The starting design is an antibody Fv that sits against a largely helical surface of its target, an AhpD family alkylhydroperoxidase from Micrococcales.

Target: MGADLLAIVDIRASQINRCAWCLDMHTADARKAGVEQRKIDLIAAWHEAPALFTEREPAALALTEQVTLLHHEGVTDDVWARVSAVYDEKETVHLLMAIAVINVWNRMNVTARTDLPPEPATAG

Starting design: VH: QVQLVESGGGSVQPGRSLRLSCEASGFTFSENAMHWVRQPPGKGLEWVSSISPLGLETAYADSVKGRFTISRDNARNSLYLQMNSLRLEDTAFYYCAKMDLQFFPLVPAEDYWGQGTLVTVSS VL: QSVLTQPPSASGTPGQRVTISCSGSSSNIIYFGVYWYQQLPGTAPKLLIYRNDKRPSGVPDRFSGSRSGTSASLAISGLRSEDEADYYCAAGEDPHSYAAVFGTGTKVTVL

A model of the two together, with the target as the first chain:
């Protein structure tokens, strides 16, 4: 799983769970992986901005939302079909595990009220 | 009482293979990521490979990628390192370790390390 | 791959305070913190400090750690002859893969 896709998954789960520490880290990871800033800014609204995302990213984002918000409808058949169309079985297991892992970090840092680190230097 | 016991080290010629094993006891093996760390004699520590608690994610140092395979058997509390295409620079003590380097902020870190097993690659 | 750089050696006399630096380009020092290991001759490494400044149970309080930005420091106060060892900083690099990095190592000599 590429670092850019992983950062996008991490950001979306962290937005839903409102984890500031996780968002600070994973937006930095996304920039490091070469994800353009406008794309990062619009991850929360990916449904409305399909032209900014590749073919595989919307499937991962849809799965991320449903796995994070399991109490709603779980993972619906249409989202599962979308994932299955662009990811093979091994890739799907890795994607599910990545979503589970970021959700663990979200829960732990939000519960612990983890402080943001000092702002990194933004050399011009 | 926590124990990590490595085995399978030895002397081999370049290009050959070895398989290291590590037997764990005294902690819940299946709940912990596991690591291989090596140390050439007289030199520093080098992280080699890691495996997630369920075995679904693995990572390798660039120097061993494609040649080494980490695996685990949670039913037997065992960790393995399959080392293929061995090179002179792979000569080192190999440690089996449980390291909490990326652990949760509220839980104290606890590390467990084996005593190491020597792998010597020489012509 | 990330690199954590340490001075190759440090020394002091019994009772002195010795500090060891650790610096690198790893962004994970900021988020996961820095860990310190002591390795006595002929033994496996032992965790001294986790997440910048915390001590595991059984580690004396004369060992302390700190971090500022992407730099970290281990301090040994009240230096003793048994502190003569190699010291390594370490950091996690990724929460998903469990990848890690060790520092280059510092040999501490008690004069």
């Amino acid at each position: 799983m590429g670092a850019d896709l992983l950062a996008i998954v991490d950001i979306r789960a962290s937005q839903i769970n409102r984890c500031a520490w996780c968002l600070d880290m994973h937006t930095a990871d996304a920039r490091k992986a070469g994800v353009e800033q406008r794309k990062i800014d619009l991850i929360a609204a990916w449904h409305e901005a399909p032209a900014l995302f590749t073919e595989r990213e919307p499937a991962a984002l849809a799965l991320t939302e449903q796995v994070t918000l399991l109490h709603h409808e779980g993972v619906t058949d249409d989202v599962w079909a979308r994932v299955s169309a662009v990811y093979d079985e091994k890739e799907t297991v890795h994607l599910l595990m990545a979503i589970a892992v970021i959700n663990v970090w979200n829960r732990m840092n939000v519960t612990a009220r983890t402080d943001l680190p000092p702002e990194p230097a933004t050399a011009g | 009482q926590v124990q990590l016991v490595e085995s399978g080290g030895g002397s081999v010629q370049p290009g050959r293979s070895l398989r290291l094993s590590c037997e764990a006891s005294g902690f819940t093996f299946s709940e912990n990521a596991m690591h291989w760390v090596r140390q050439p004699p007289g030199k520093g520590l080098e992280w080699v490979s890691s495996i997630s608690p369920l075995g679904l994610e693995t990572a390798y140092a660039d120097s061993v990628k494609g040649r080494f395979t980490i695996s685990r058997d949670n039913a037997r509390n065992s960790l393995y390192l399959q080392m293929n295409s061995l090179r002179l620079e792979d000569t080192a003590f190999y440690y089996c370790a449980k390291m909490d380097l990326q652990f949760f902020p509220l839980v104290p870190a606890e590390d467990y390390w084996g005593q190491g097993t020597l792998v010597t690659v020489s012509s | 791959q990330s690199v954590l750089t340490q001075p190759p050696s440090a020394s002091g006399t019994p009772g002195q305070r010795v500090t060891i630096s650790c610096s690198g380009s790893s962004s994970n020092i900021i988020y996961f913190g820095v860990y310190w290991y002591q390795q006595l001759p002929g033994t496996a490494p032992k965790l001294l400090i986790y997440r910048n400044d915390k001590r595991p149970s059984g580690v004396p309080d004369r060992f302390s750690g700190s971090r500022s930005g992407t730099s970290a420091s281990l301090a040994i106060s009240g230096l003793r002859s048994e502190d003569e060892a190699d010291y390594y900083c370490a950091a996690g690099e990724d929460p998903h893969s469990y990848a890690a990095v060790f520092g280059t190592g510092t040999k501490v000599t008690v004069l």

All interfaces here are generated by a model, and all binding effects are predicted from them, not measured. Numbering runs sequentially along each chain. Binder residues carry the label VH or VL, and unlabelled residues belong to the target.

In CDR-L1, VL Tyr31 lies against Trp21, Asp24, Met25 and Pro117, and hydrogen bonds to both the side chain and backbone of Asp24. VL Phe32 and, from CDR-L3, VL Pro95 meet Met25 and Trp105, while VL His96 hydrogen bonds to Asp10. In CDR-H3, VH Phe104, VH Pro105 and VH Leu106 together cover Val104, Met108 and Ala112. CDR-H2 reaches Val93, His94 and Met97.

## Round 1: VH 106 and VL 95

VH leucine 106, which touches Ala112, changes to proline, and VL proline 95, against Met25 and Trp105, changes to arginine. The predicted effect is negative. No reliable pose emerges. A charge beside nonpolar residues may be costly, as may a stiffer CDR-H3, but the two cannot be separated.

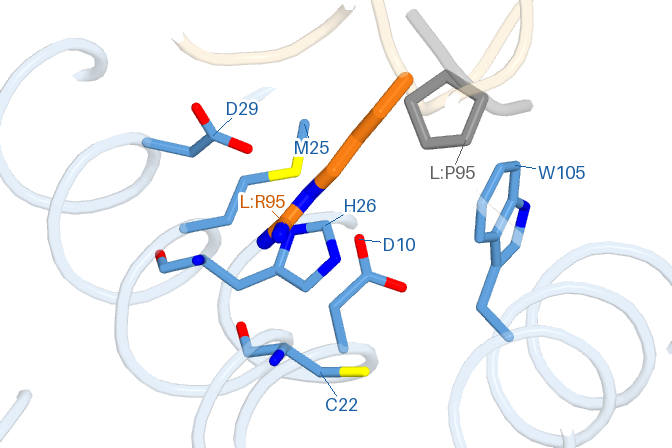
VL proline 95 (gray) to arginine (orange), overlaid on the earlier pose, with target residues including Met25 and Trp105 in blue. Throughout, dashed lines are the polar contacts of just the one model drawn; only those that persist from model to model count as bonds in the text.

## Round 2: VL 31

The swap is VL tyrosine 31 to leucine, replacing the ring that meets Trp21, Asp24, Met25 and Pro117. The variant underperforms in silico and cannot be placed with confidence. Leucine is hydrophobic but has neither ring nor hydroxyl, which suggests that nonpolar character alone is not enough here.

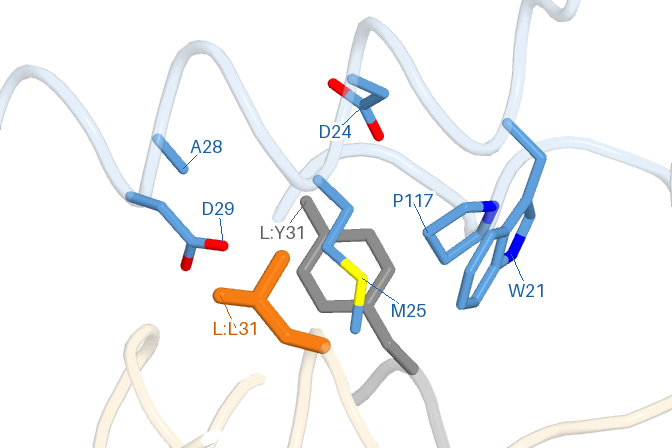
VL tyrosine 31 to leucine, near Trp21, Asp24, Met25 and Pro117.

## Round 3: VH 57 and VL 31

VH glutamate 57 to tyrosine replaces a hydrogen-bond partner of His94, and VL tyrosine 31 to isoleucine replaces that of Asp24. This design is predicted to bind worse. Its pose is uncertain, and disturbing either polar contact could be responsible.

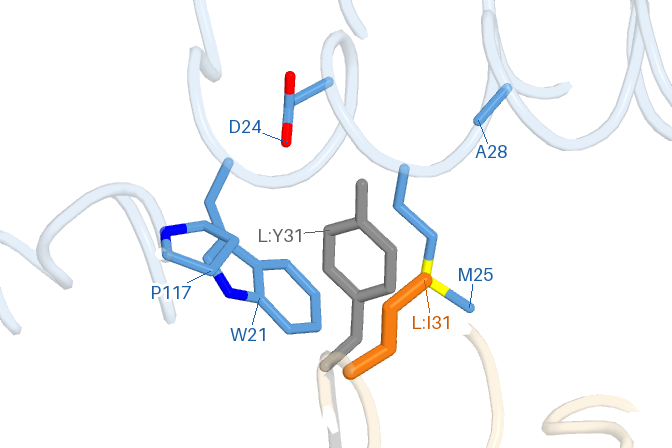
VL tyrosine 31 to isoleucine, overlaid on the earlier pose beside Trp21, Asp24 and Met25.

## Round 4: VH 103 and VL 31

VH phenylalanine 103, which only grazes Trp105, becomes tryptophan, while VL tyrosine 31, bonded to Asp24, becomes aspartate. Together they have a negative predicted effect. There is no dependable pose, but a carboxylate near Asp24 would plausibly be repelled.

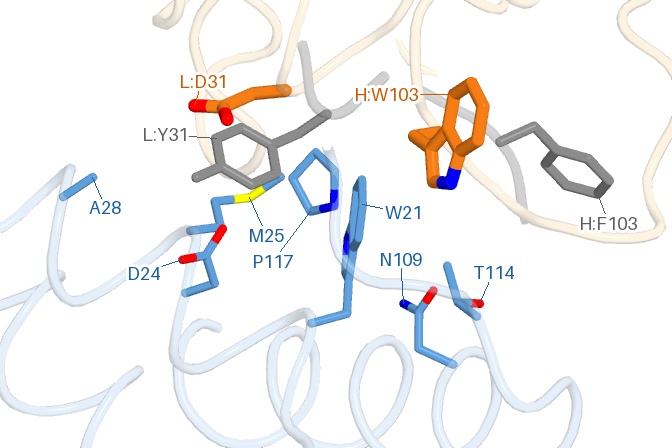
VL tyrosine 31 to aspartate and VH phenylalanine 103 to tryptophan, with Trp21, Asp24, Met25 and Asn109.

## Round 5: VH 56 and VL 31

VH leucine 56 to glycine removes the side chain resting on Val93 and Met97, and VL tyrosine 31 to phenylalanine removes the hydroxyl facing Asp24. The pair underperforms in silico, with no settled pose. Lost hydrogen bonding, lost packing or a looser CDR-H2 could each contribute, so the hydroxyl's own worth remains open.

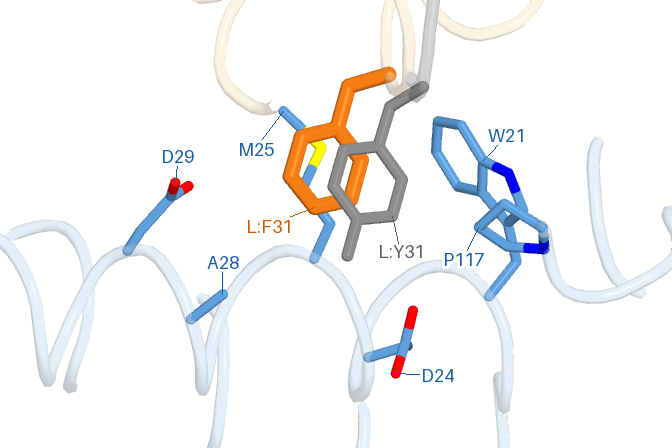
VL tyrosine 31 to phenylalanine, overlaid on the earlier pose near Trp21, Asp24 and Pro117.

## Round 6: VH 102 and VL 94

VH glutamine 102, lightly brushing Trp105, changes to phenylalanine. VL aspartate 94, which has no consistent target contact, changes to isoleucine. Binding is predicted to be worse. Both swaps trade polar groups for hydrophobic ones, but without a trustworthy pose, contacts cannot explain the loss.

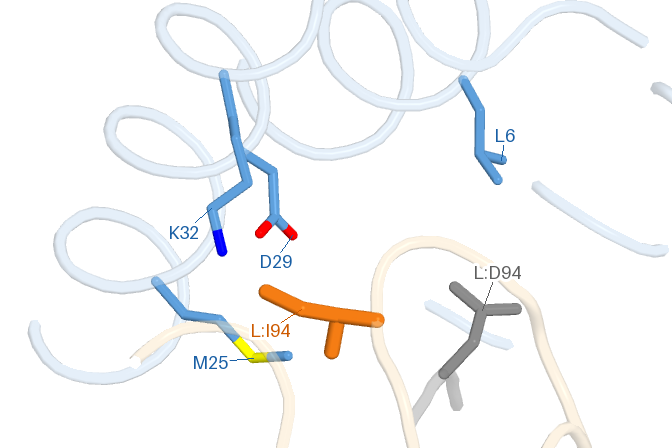
VL aspartate 94 to isoleucine, overlaid on the earlier pose with Leu6, Met25, Asp29 and Lys32.

## Round 7: VH 103 and VL 32

VH phenylalanine 103 to tryptophan, at the edge of Trp105, is paired with VL phenylalanine 32 to isoleucine, which replaces a ring on Met25 and Trp105. Predicted binding is about unchanged, and the starting design remains the best design so far.

VH Trp103 now lies against Trp21 and Trp105, and VH Gln102 settles onto Trp105, but VL Ile32 has no lasting contact. Gains on one chain may offset losses on the other.

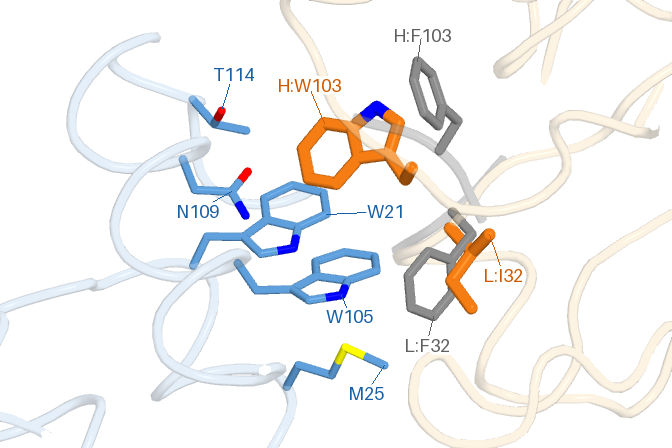
VH phenylalanine 103 to tryptophan and VL phenylalanine 32 to isoleucine, around Trp21, Met25 and Trp105.

## Round 8: VH 102

VH glutamine 102 to isoleucine alters a residue in only faint contact with Trp105. The predicted effect is negative, and the pose is unresolved. So slight a contact explains little. Perhaps the loop prefers a polar side chain here, which would also fit round 6.

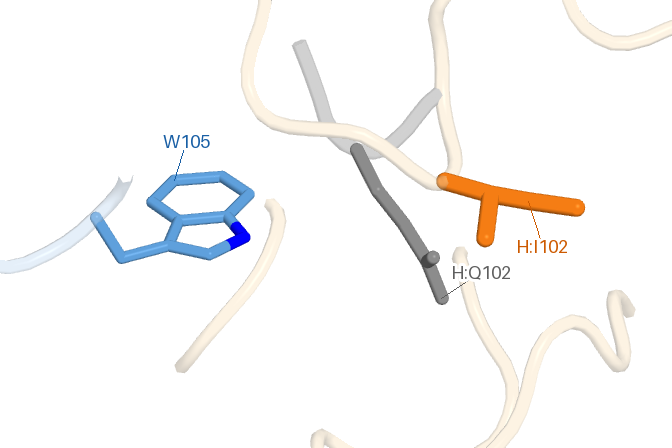
VH glutamine 102 to isoleucine, overlaid on the earlier pose beside Trp105.

## Round 9: VH 56 and VL 95

VH leucine 56, which touches Val93 and Met97 and makes a backbone hydrogen bond to His94, changes to phenylalanine. VL proline 95, on Met25 and Trp105, changes to isoleucine. The variant outperforms the start in silico by a wide margin, and both swaps are carried forward.

VH Phe56 covers Val93, His94 and Met97, without the hydrogen bond. VL Ile95 gives up Met25, keeps Trp105 and gains His26, Val101 and Ile102. Its branched hydrocarbon probably fills this mostly nonpolar patch better than proline's compact ring, though this round alone cannot divide the credit.

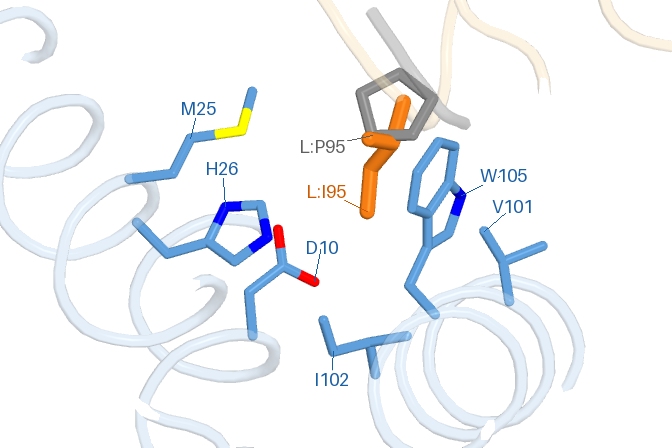
VL proline 95 to isoleucine, among Met25, His26, Val101, Ile102 and Trp105.

## Round 10: VH 102

VH glutamine 102 to isoleucine is now made in the new design, where the glutamine still just skims Trp105. It is predicted to bind far worse, and no convincing pose is found. The repeated penalty suggests that glutamine supports the loop's shape or solvation in ways its target contacts do not show.

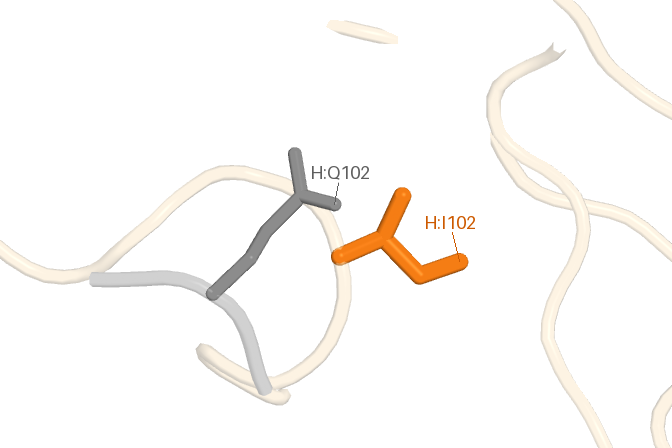
VH glutamine 102 to isoleucine, overlaid on the earlier pose, with no target residue close enough to draw.

## Round 11: VH 104

VH phenylalanine 104, spread across Val104, Trp105 and Met108, changes to proline. The predicted effect is neutral, and the phenylalanine stays. Proline loses Val104 but holds the other two contacts, so a large aromatic ring appears dispensable here.

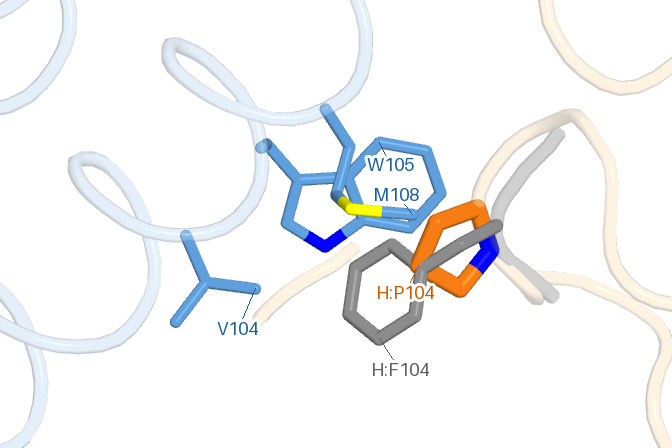
VH phenylalanine 104 to proline, with Val104, Trp105 and Met108.

## Round 12: VH 56

VH phenylalanine 56 to leucine restores the original residue over Val93, His94 and Met97. In silico it roughly ties with the best design so far, which keeps its phenylalanine.

Leucine touches all three residues and regains the backbone hydrogen bond to His94. Because this variant differs from the start only by VL Ile95, that isoleucine appears to account for most of the gain in round 9.

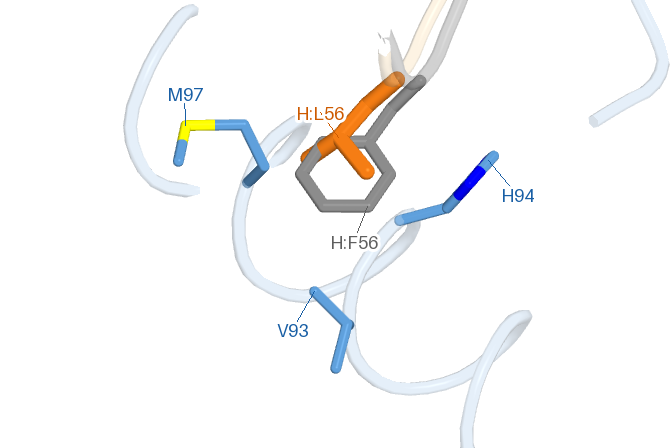
VH phenylalanine 56 to leucine, beside Val93, His94 and Met97.

## Round 13: VL 31

VL tyrosine 31, still bonded to Asp24 and nestled against Trp21, Met25 and Pro117, changes to arginine. The swap underperforms in silico.

Arginine touches Met25, hydrogen bonds to its backbone and forms a salt bridge with Asp29, but leaves Trp21, Asp24 and Pro117. VL Phe32 also loses Trp21 and Met25, and VL Ser27 loses a hydrogen bond to Lys32. Although VH Gln102 and VH Phe103 close onto Trp105, the new contacts apparently cannot repay the disruption across CDR-L1.

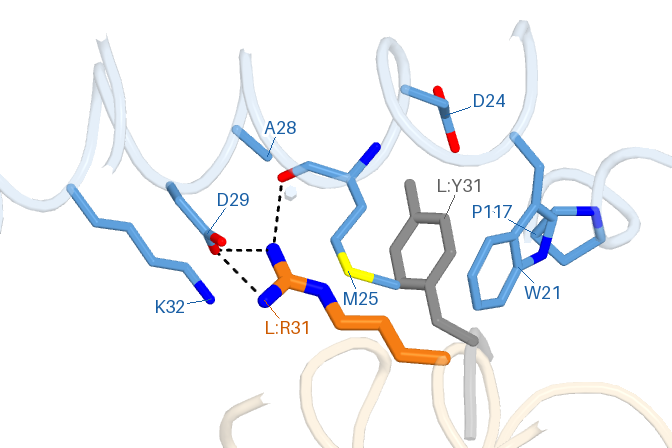
VL tyrosine 31 to arginine, with Trp21, Asp24, Met25 and Asp29.

## Round 14: VL 27

VL serine 27, hydrogen bonded to Lys32, changes to glutamate. Predicted binding hardly moves, and the swap is not kept. Despite their opposite charges, the glutamate only brushes Lys32, and VL Phe32 loses Trp21. The serine's hydrogen bond probably contributes little.

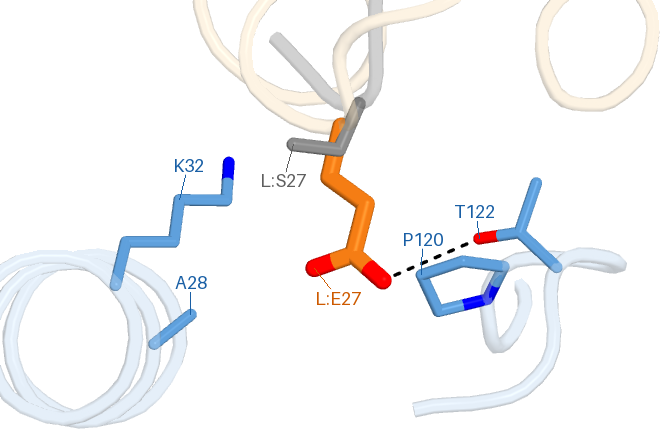
VL serine 27 to glutamate, near Ala28, Lys32 and Pro120.

## Round 15: VL 31

VL tyrosine 31 to glutamine puts a flexible amide where the ring meets Trp21, Asp24, Met25 and Pro117. The predicted effect is negative. Glutamine retains only Met25, while VH Gln102 gains Trp105 and VL Ser26 gains Pro120. Like every replacement tried here, it lacks tyrosine's combination of a broad ring and a hydroxyl, which is likely what the site needs.

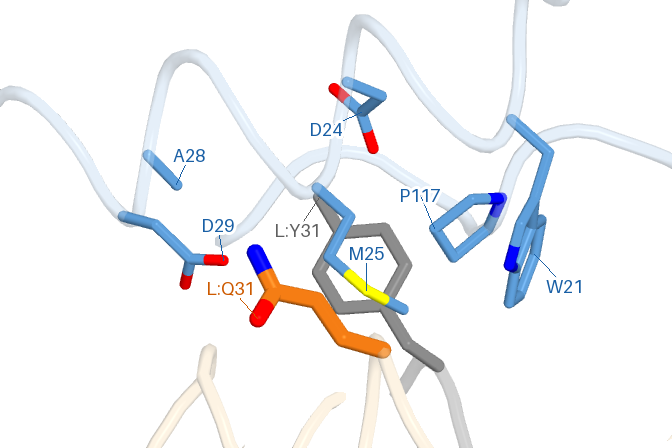
VL tyrosine 31 to glutamine, beside Trp21, Asp24, Met25 and Pro117.

## Round 16: VH 103

VH phenylalanine 103, in marginal contact with Trp105, changes to threonine. The variant is predicted to bind better and becomes the best design so far.

Threonine also scarcely reaches Trp105, but neighbouring VH Gln102 now rests against it. Replacing an underused ring with a small polar group may help the loop settle. The same glutamine contact appears with aromatic residues here in rounds 7, 13 and 15, without a net gain, so contacts offer only a partial explanation.

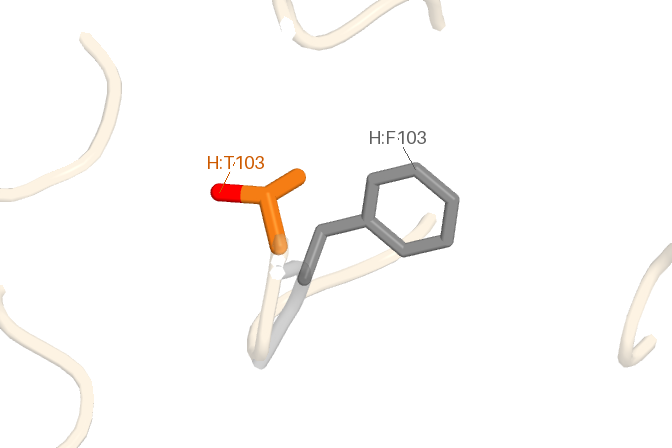
VH phenylalanine 103 to threonine, with no target residue near enough to be shown.

## Round 17: VH 106

VH leucine 106, resting on Ala112, changes to phenylalanine. The two designs perform about equally in silico, so leucine stays. The ring still touches only Ala112, and its extra bulk seems to find no further surface to cover.

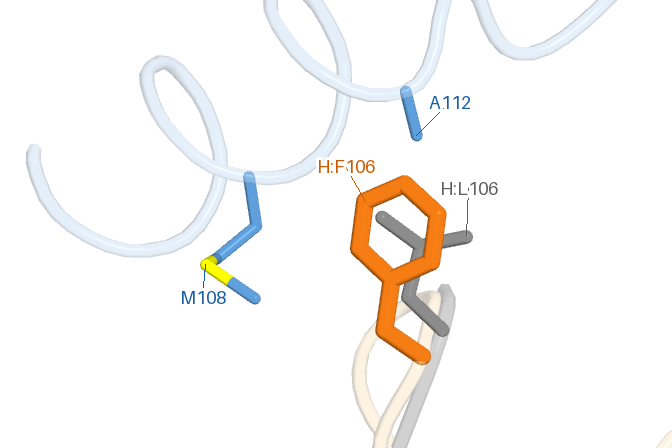
VH leucine 106 to phenylalanine, near Met108 and Ala112.

## The resulting design

The overall best is the design from round 16, carrying VH leucine 56 to phenylalanine, VH phenylalanine 103 to threonine and VL proline 95 to isoleucine. It is predicted to bind far better than the start, with moderate confidence in its modelled interface.

Final design: VH: QVQLVESGGGSVQPGRSLRLSCEASGFTFSENAMHWVRQPPGKGLEWVSSISPLGFETAYADSVKGRFTISRDNARNSLYLQMNSLRLEDTAFYYCAKMDLQTFPLVPAEDYWGQGTLVTVSS VL: QSVLTQPPSASGTPGQRVTISCSGSSSNIIYFGVYWYQQLPGTAPKLLIYRNDKRPSGVPDRFSGSRSGTSASLAISGLRSEDEADYYCAAGEDIHSYAAVFGTGTKVTVL

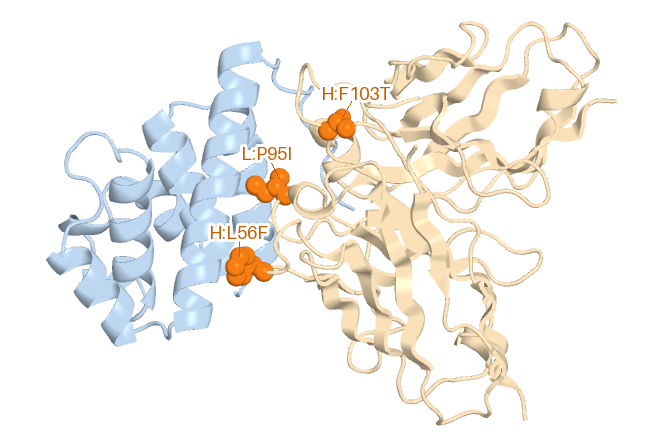
The whole final complex, with the target pale blue, the binder pale orange and the side chains that differ from the start as orange spheres.

The predictions favor nonpolar coverage around the target's Trp105, flanked by specific hydrogen bonds. The clearest preferences are a branched hydrophobic isoleucine at VL 95, reaching His26, Val101, Ile102 and Trp105, and tyrosine at VL 31, combining ring packing with bonds to Asp24. In CDR-H3 they favor glutamine at VH 102 beside a small, polar threonine at VH 103. VL Phe32 on Trp21, Met25 and Trp105, VL His96 at Asp10, and VH Pro105 on Met108, Asn109 and Ala112 also carry the modelled interface, though no swap tests them alone.

There is more freedom among nonpolar side chains elsewhere: leucine or phenylalanine serves at VH 56 and VH 106, and phenylalanine or proline at VH 104. The predictions argue against replacing VL Tyr31, even to gain a salt bridge, and against isoleucine at VH 102. Phenylalanine at VH 102, arginine at VL 95, proline at VH 106 and glycine at VH 56 are also suspect, though each appears only in a paired swap.